Designing a nanobody against the FeS assembly protein IscX

The nanobody covers a patch of helices and loops on IscX where aromatic side chains lie among acidic and basic ones. All structures and binding effects described here come from computation, not from measurement.

Target: MNHFEPPIKWSDHEDIAMALYEKFGDDFSEAKIYRIRFTELLEWVLSLPNFEGTREQSTEGHLEQIQAKWVYEWRDNQ

Starting nanobody: EVQLLESGGGEVQPGGSLRLSCAASGFTFSDEPMSWYRQAPGKQREWVSTISKSGNTVYAESVKGRFTISRDNAKNTLYLQMSSLRAEDTAVYYCAKITDYDEGLSEEDWYYWGQGTLVTVKP

Predicted starting complex, target first:
């Protein structure tokens, strides 16, 4: 990861999903992604190295979009 | 059949350290992400940490920098190294594996759980 990229924010659902897929790969299939509780997924997003959002800025809508985009990312790499 | 057996709990003073282990059997351990959860008296079970099959880790904010999750795939064993322990870390700690099937209808059936190991940090 030597490219300079802008920080990832809560609205960047596709970038967040790509980062989660890069971190977890095939560990989480579609069914498993949807079983991650929002309270866990929140912490996983906050732990991403290029992520600059805060816990207080999270919403269920952001987390729902992130799961959906993560499922698409997983599907695209099968 | 999936079996998870936690060990290593005990009593410690604040600031102390413990290493928890989880012996896993009944599945291909090296193919699975694994997690630690904990449950304090009177509270809901809360997520502590997850490790991917390749060793990538995530931590709850409350434990980041103090706990280290790791795995030994040759020994089918999951570990949690806990340091700088605080009274609020007192809980039963559980090893968890997410299920592969849609057999369960409730969230508690989404995971296989061990029996737990008690960690008590004295006040």
């Amino acid at each position: 990861m030597n490219h300079f990229e802008p920080p990832i924010k809560w609205s960047d659902h596709e970038d967040i999903a790509m980062a989660l897929y890069e971190k977890f790969g095939d560990d989480f299939s579609e069914a498993k992604i949807y079983r991650i509780r929002f309270t866990e997924l929140l912490e996983w997003v906050l732990s991403l190295p290029n992520f600059e959002g805060t816990r207080e800025q999270s919403t269920e809508g952001h987390l729902e979009q992130i799961q959906a985009k993560w499922v698409y990312e997983w599907r695209d790499n099968q | 059949e999936v079996q998870l057996l936690e060990s290593g709990g005990g009593e410690v003073q604040p600031g102390g350290s413990l290493r928890l282990s989880c012996a896993a059997s009944g599945f291909t351990f090296s193919d699975e992400p694994m997690s630690w959860y904990r449950q304090a008296p009177g509270k809901q079970r809360e997520w502590v940490s997850t490790i991917s099959k390749s060793g990538n880790t995530v931590y709850a904010e409350s434990v980041k920098g103090r706990f280290t999750i790791s795995r030994d795939n040759a020994k089918n064993t999951l570990y949690l190294q806990m340091s700088s322990l605080r009274a609020e870390d007192t809980a039963v700690y559980y090893c968890a594996k997410i299920t592969d099937y849609d057999e369960g209808l409730s969230e508690e059936d989404w995971y296989y759980w061990g029996q737990g190991t008690l960690v008590t940090v004295k006040p």

Numbering runs sequentially along each chain, with no antibody scheme. Initially, CDR1 meets target Asp27, Phe28 and Lys32, while CDR2 covers Lys23, Phe24, Asp27 and Trp44. CDR3 reaches target Lys32, Arg35 and Arg37, and framework aromatics rest on Glu40.

1. T99V and W110R alter two CDR3 contacts with target Arg35: Thr99 hydrogen-bonds to it, and Trp110 lies against it. This variant is predicted to reduce binding relative to the start, which remains the working design. No reliable bound arrangement emerges. Valine lacks threonine's hydroxyl and the new arginine may repel the target's, so either could contribute.

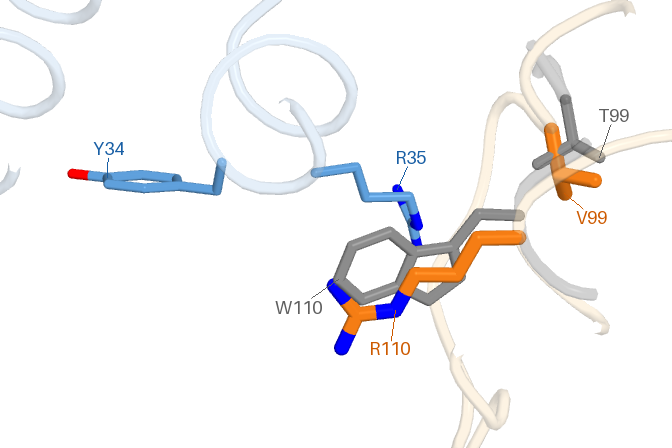
W110R and T99V beside target Tyr34 and Arg35, with old side chains gray, new ones orange and target residues blue. In every panel, a dashed line is a polar contact in that particular model; some don't hold up in repeat predictions, and the text doesn't count them.

2. N56K replaces a CDR2 asparagine that touches target Lys23 and hydrogen-bonds to its backbone, while L105A trims a CDR3 residue with no lasting contact. Taken together, they appear to favor predicted binding, and both are kept. Lys56 retains the backbone bond and leans on target Phe24. Binder Ser52 gains a hydrogen bond to target Asp27 as Lys53 loses one. CDR2 may be better seated, though neither change is isolated.

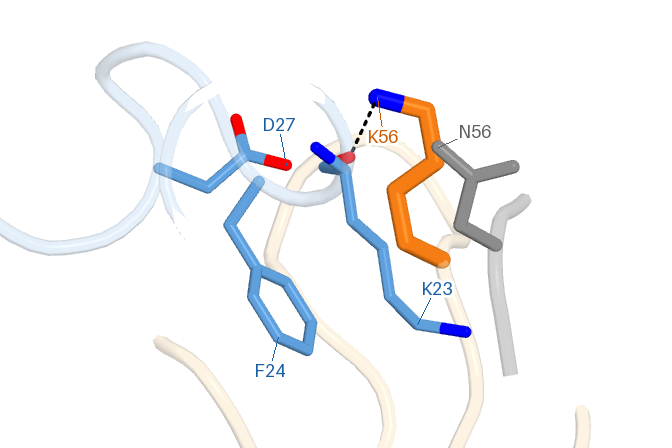
N56K with target Lys23, Phe24 and Asp27.

3. In CDR3, D100E lengthens an aspartate that grazes target Lys32 and Arg35, and E107Q neutralizes a glutamate salt-bridged to target Arg37. Predicted affinity is about maintained, and the working design stays. Glu100 only brushes target Arg35, and Gln107 loses contact. That bridge seems dispensable, perhaps because other CDR3 acids lie nearby.

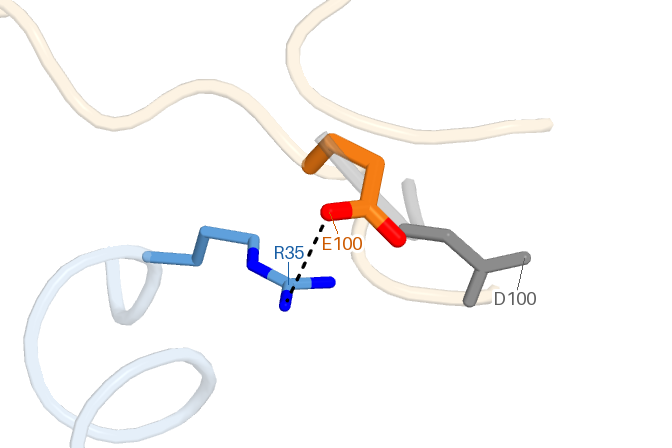
D100E near target Arg35, with the old binder laid onto the new pose.

4. K53R, K56S and T99V change binder residues that respectively contact target Asp27, Lys23 with Phe24, and Arg35. Their modelled effect is to reduce binding, so they are dropped. Arg53 gains a salt bridge and backbone bond to target Asp27, and Val99 keeps its backbone bond. However, Ser56 does not reach target Phe24, and binder Ser52 lets go of Asp27. These losses may outweigh the added bridge.

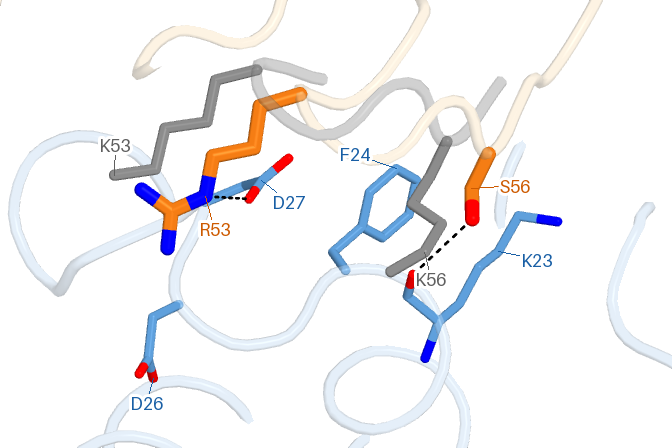
K53R and K56S with target Lys23, Phe24, Asp26 and Asp27.

5. E32D shortens the CDR1 acid paired with target Lys32, E108D shortens a CDR3 acid paired with target Arg37, and S106K changes a residue without steady contact. As a set, they appear to favor computed binding, and all three carry forward. Asp32 keeps its bridge, while Lys106 and Asp108 make no lasting contact. New bridges join binder Lys56 to target Asp27 and binder Asp100 to target Lys32, so the benefit may be indirect.

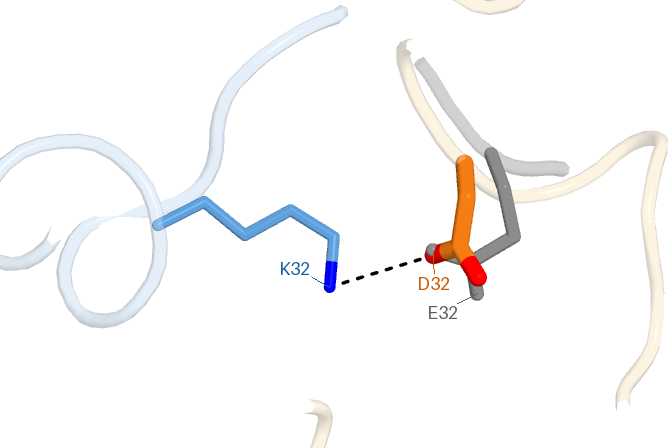
E32D beside target Lys32.

6. In CDR1, P33M replaces a proline resting on target Phe28 and Lys32, and S35N a serine hydrogen-bonded to target Glu40. Predicted affinity falls sharply against the working design, and neither is kept. Met33 touches only Phe28, Asn35 loses the bond, and binder Lys97 ends up near the like-charged target Lys32. Losing either proline's rigidity or the Glu40 bond could unsettle the fit.

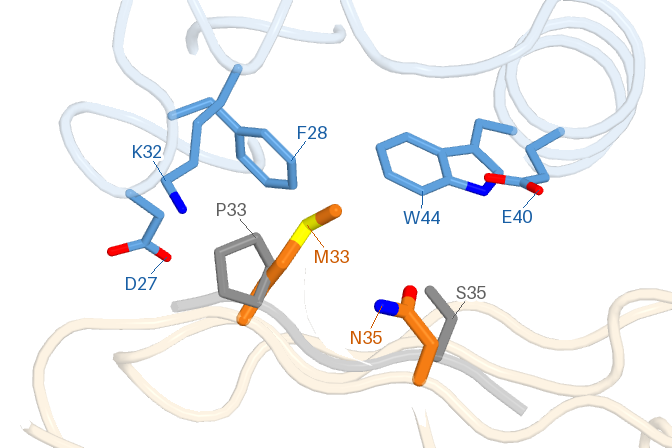
P33M and S35N with target Asp27, Phe28, Lys32, Glu40 and Trp44.

7. S52L, S54K and K56L change three CDR2 partners of target Asp27: both serines hydrogen-bond to it, and the lysine forms a salt bridge. The variant is expected to reduce binding greatly and is discarded. It cannot be placed confidently on the target. A likely reason is that leucines crowd the carboxylate while offering it no side-chain hydrogen bonds.

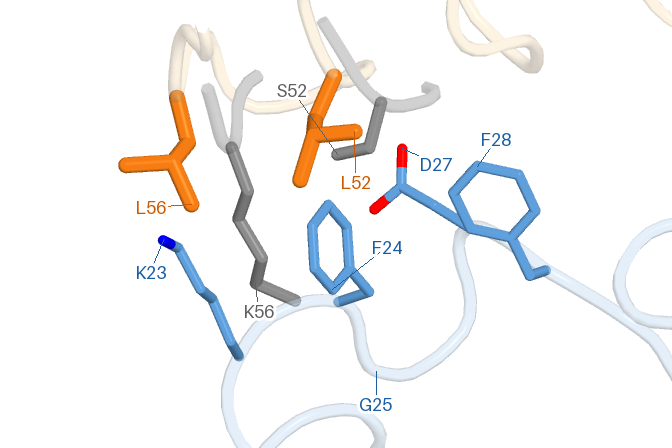
S52L and K56L with target Lys23, Phe24, Gly25, Asp27 and Phe28.

8. S52F changes the serine lying against target Phe24 and Asp27, and T99I the threonine with a backbone bond to target Arg35. Together they appear to disfavor predicted binding strongly, and both are dropped. The complex is too uncertain to assign contacts. Isoleucine can still make backbone bonds, so a phenyl ring in serine's small space is the likelier cause, though unproven.

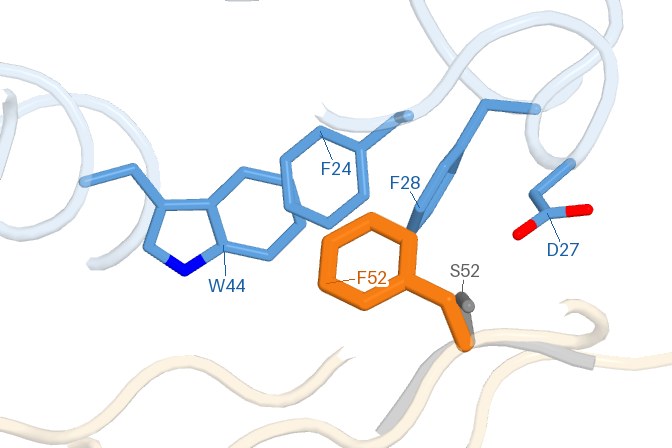
S52F laid onto the earlier design's pose, with target Phe24, Asp27, Phe28 and Trp44.

9. D32R and D109R reverse two binder charges: Asp32 in CDR1 bridges to target Lys32, and Asp109 in CDR3 skims target Arg37. Computed affinity decreases steeply, leaving the working design unchanged. No dependable binding mode is found. Both arginines would face positive target residues, which suggests repulsion.

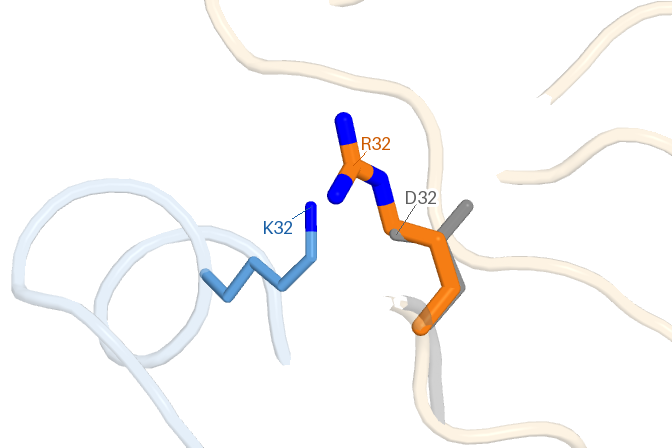
D32R laid onto the earlier design's pose, beside target Lys32.

10. K53L replaces a CDR2 lysine lying against target Asp27, and D102R a CDR3 aspartate bridged to target Arg35. The predicted effect is reduced binding, so neither is retained. Leu53 still touches Asp27, but Arg102 makes no steady contact, and binder Trp113 leaves target Arg37. The lost charge pair is a plausible cause.

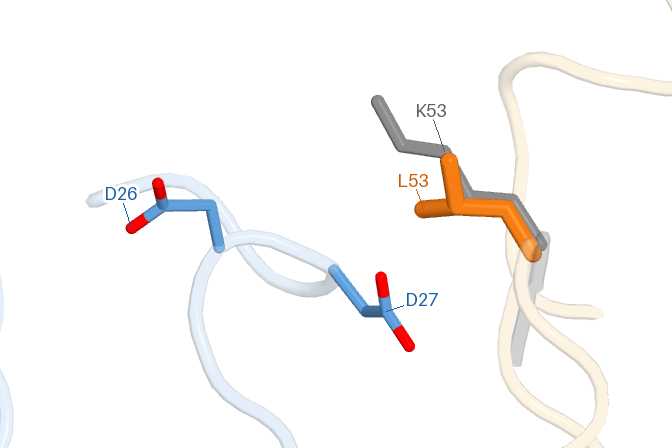
K53L with target Asp26 and Asp27.

11. K56F replaces the lysine that touches target Lys23 and Phe24 and bridges to Asp27, while W110S shrinks the tryptophan on target Arg35. As a pair, they appear to disfavor modelled binding heavily and are set aside. Both new residues keep their packing partners, but target Asp27 loses the bridge and its hydrogen bond from binder Ser52. Packing apparently cannot replace those polar contacts, although the smaller surface of Ser110 may also matter.

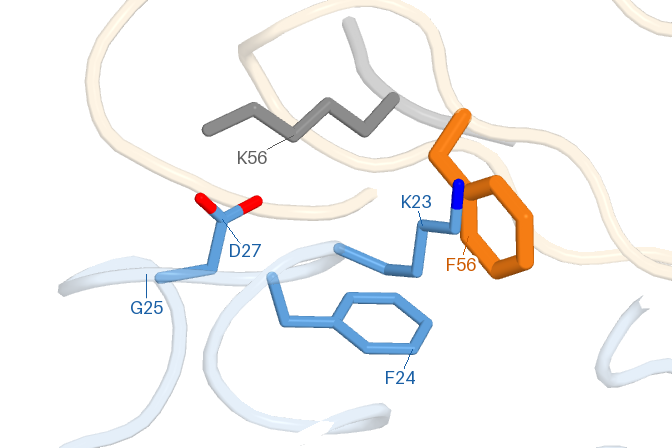
K56F with target Lys23, Phe24, Gly25 and Asp27.

12. T50R changes a CDR2 threonine that hydrogen-bonds to target Glu40 and touches Trp44, and D102W replaces the acid paired with target Arg35. Expected affinity drops far below that of the working design, which stands. The variant has no trustworthy placement. Arginine may be too long for this spot despite the nearby acid, and tryptophan cannot form a salt bridge.

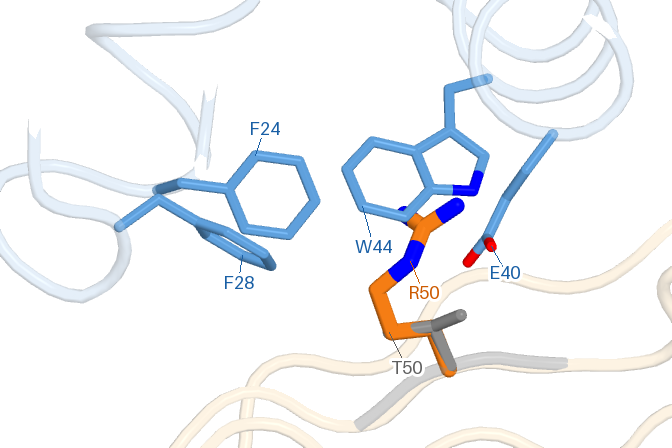
T50R laid onto the earlier design's pose, with target Phe24, Phe28, Glu40 and Trp44.

13. S35R replaces the CDR1 serine hydrogen-bonded to target Glu40, and Y101S a CDR3 tyrosine with a backbone bond to target Arg35. This variant is predicted to improve binding and becomes the working design. The binder's new Arg35 forms a salt bridge with target Glu40, and Ser101 keeps the backbone bond, though binder Pro33 slips off target Lys32. The new charge pair probably helps, but the changes are not tested separately.

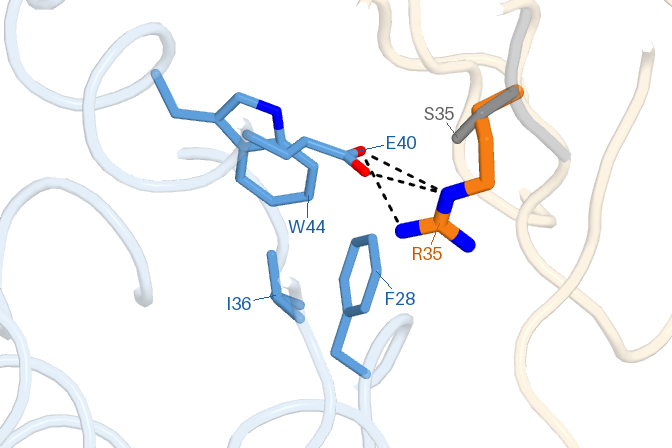
S35R with target Phe28, Ile36, Glu40 and Trp44.

14. D32Q neutralizes the binder acid facing target Lys32, and S54R replaces a serine hydrogen-bonded to target Asp27. Taken together, they appear to disfavor predicted binding severely and are not kept. No convincing complex results. Glutamine cannot preserve the salt bridge, and arginine may crowd the CDR2 residues around Asp27.

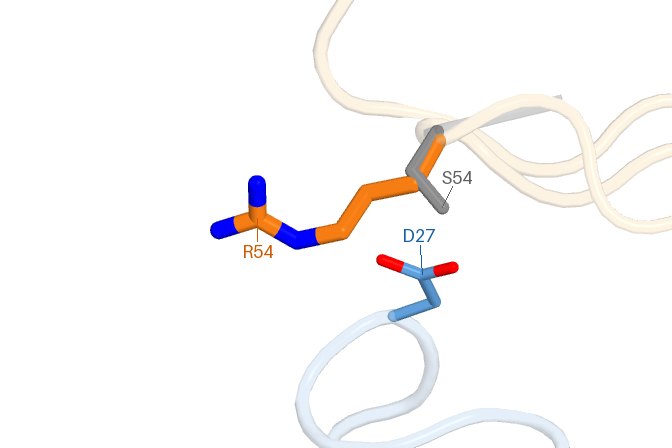
S54R laid onto the earlier design's pose, beside target Asp27.

15. D31K, R35D and Y111Q come together. Binder Asp31 has no steady contact, binder Arg35 pairs with target Glu40, and Tyr111 in CDR3 lies on target Arg37, hydrogen-bonding to its backbone and to Glu40. Modelled affinity decreases greatly, and all three are dropped. The new contacts cannot be read reliably. Asp35 would probably repel target Glu40, and glutamine lacks tyrosine's broad ring.

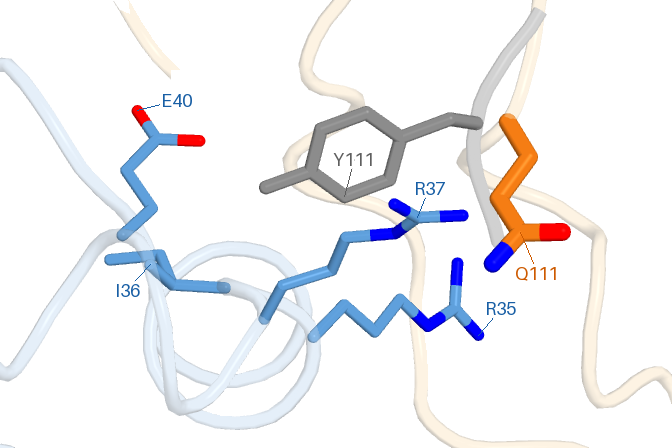
Y111Q laid onto the earlier design's pose, with target Arg35, Ile36, Arg37 and Glu40.

16. S52D and Y111D put acids where binder Ser52 meets target Phe24, Asp27 and Phe28, and where Tyr111 meets target Arg37 and Glu40. The computed effect is a large reduction in binding, so the working design stays. The bound orientation is uncertain. Each aspartate replaces a hydrogen-bond partner of a target acid, making repulsion a reasonable explanation.

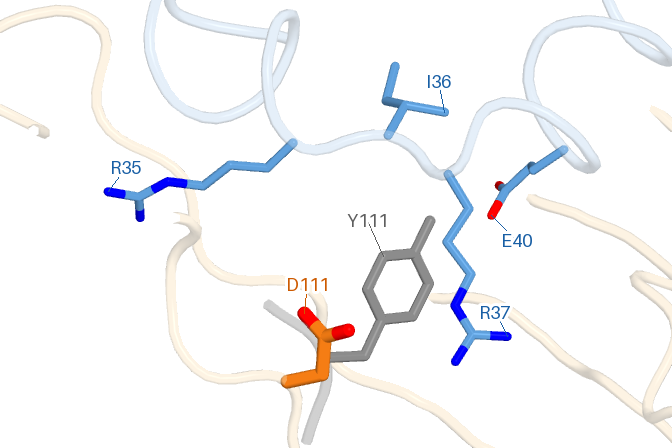
Y111D laid onto the earlier design's pose, with target Arg35, Ile36, Arg37 and Glu40.

The best design is the one from trial 13, carrying E32D, S35R, N56K, Y101S, L105A, S106K and E108D. It is predicted to bind far better than the start, with a confidently modelled interface.

Final nanobody: EVQLLESGGGEVQPGGSLRLSCAASGFTFSDDPMRWYRQAPGKQREWVSTISKSGKTVYAESVKGRFTISRDNAKNTLYLQMSSLRAEDTAVYYCAKITDSDEGAKEDDWYYWGQGTLVTVKP

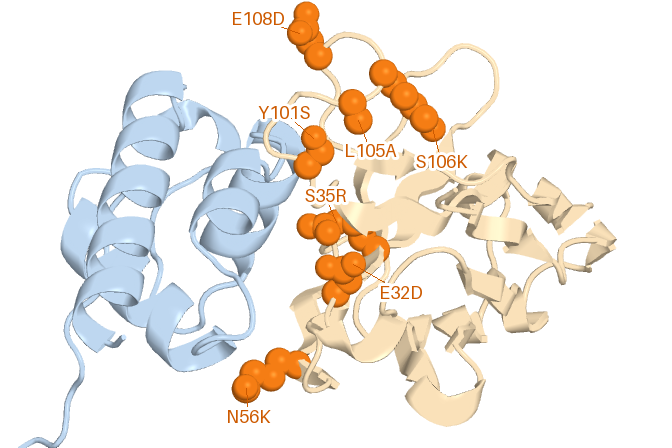
The final complex, with the target pale blue, the binder pale orange and side chains that differ from the start as orange spheres.

What does IscX want from a binder? Since every trial combines changes, preferences at single positions are inferences. Around target Asp27, the predictions favor small hydrogen-bond donors at binder positions 52 and 54, plus a lysine at 56 that also lies along target Lys23 and Phe24. Around target Glu40 and Trp44, they favor arginine at binder position 35 and a compact threonine at 50, supported by the unchanged framework residues Tyr37 and Trp47. Binder Pro33 covers target Phe28.

On the target's basic side, the favored design offers Asp32 and Asp100 to Lys32, and Asp109 to Arg37. Binder Ile98, Trp110, Tyr111 and Trp113 supply packing surface for the target's arginines, while positions 99 and 101 hold target Arg35 through backbone bonds.

The predictions argue against bulky residues at binder positions 50, 52 and 54, acids at 35, 52 and 111, and giving up the acid at 32 or the lysine at 56. They also disfavor added positive charge facing the target's basic residues. An opposite charge seems useful where it fits without displacing neighboring hydrogen bonds.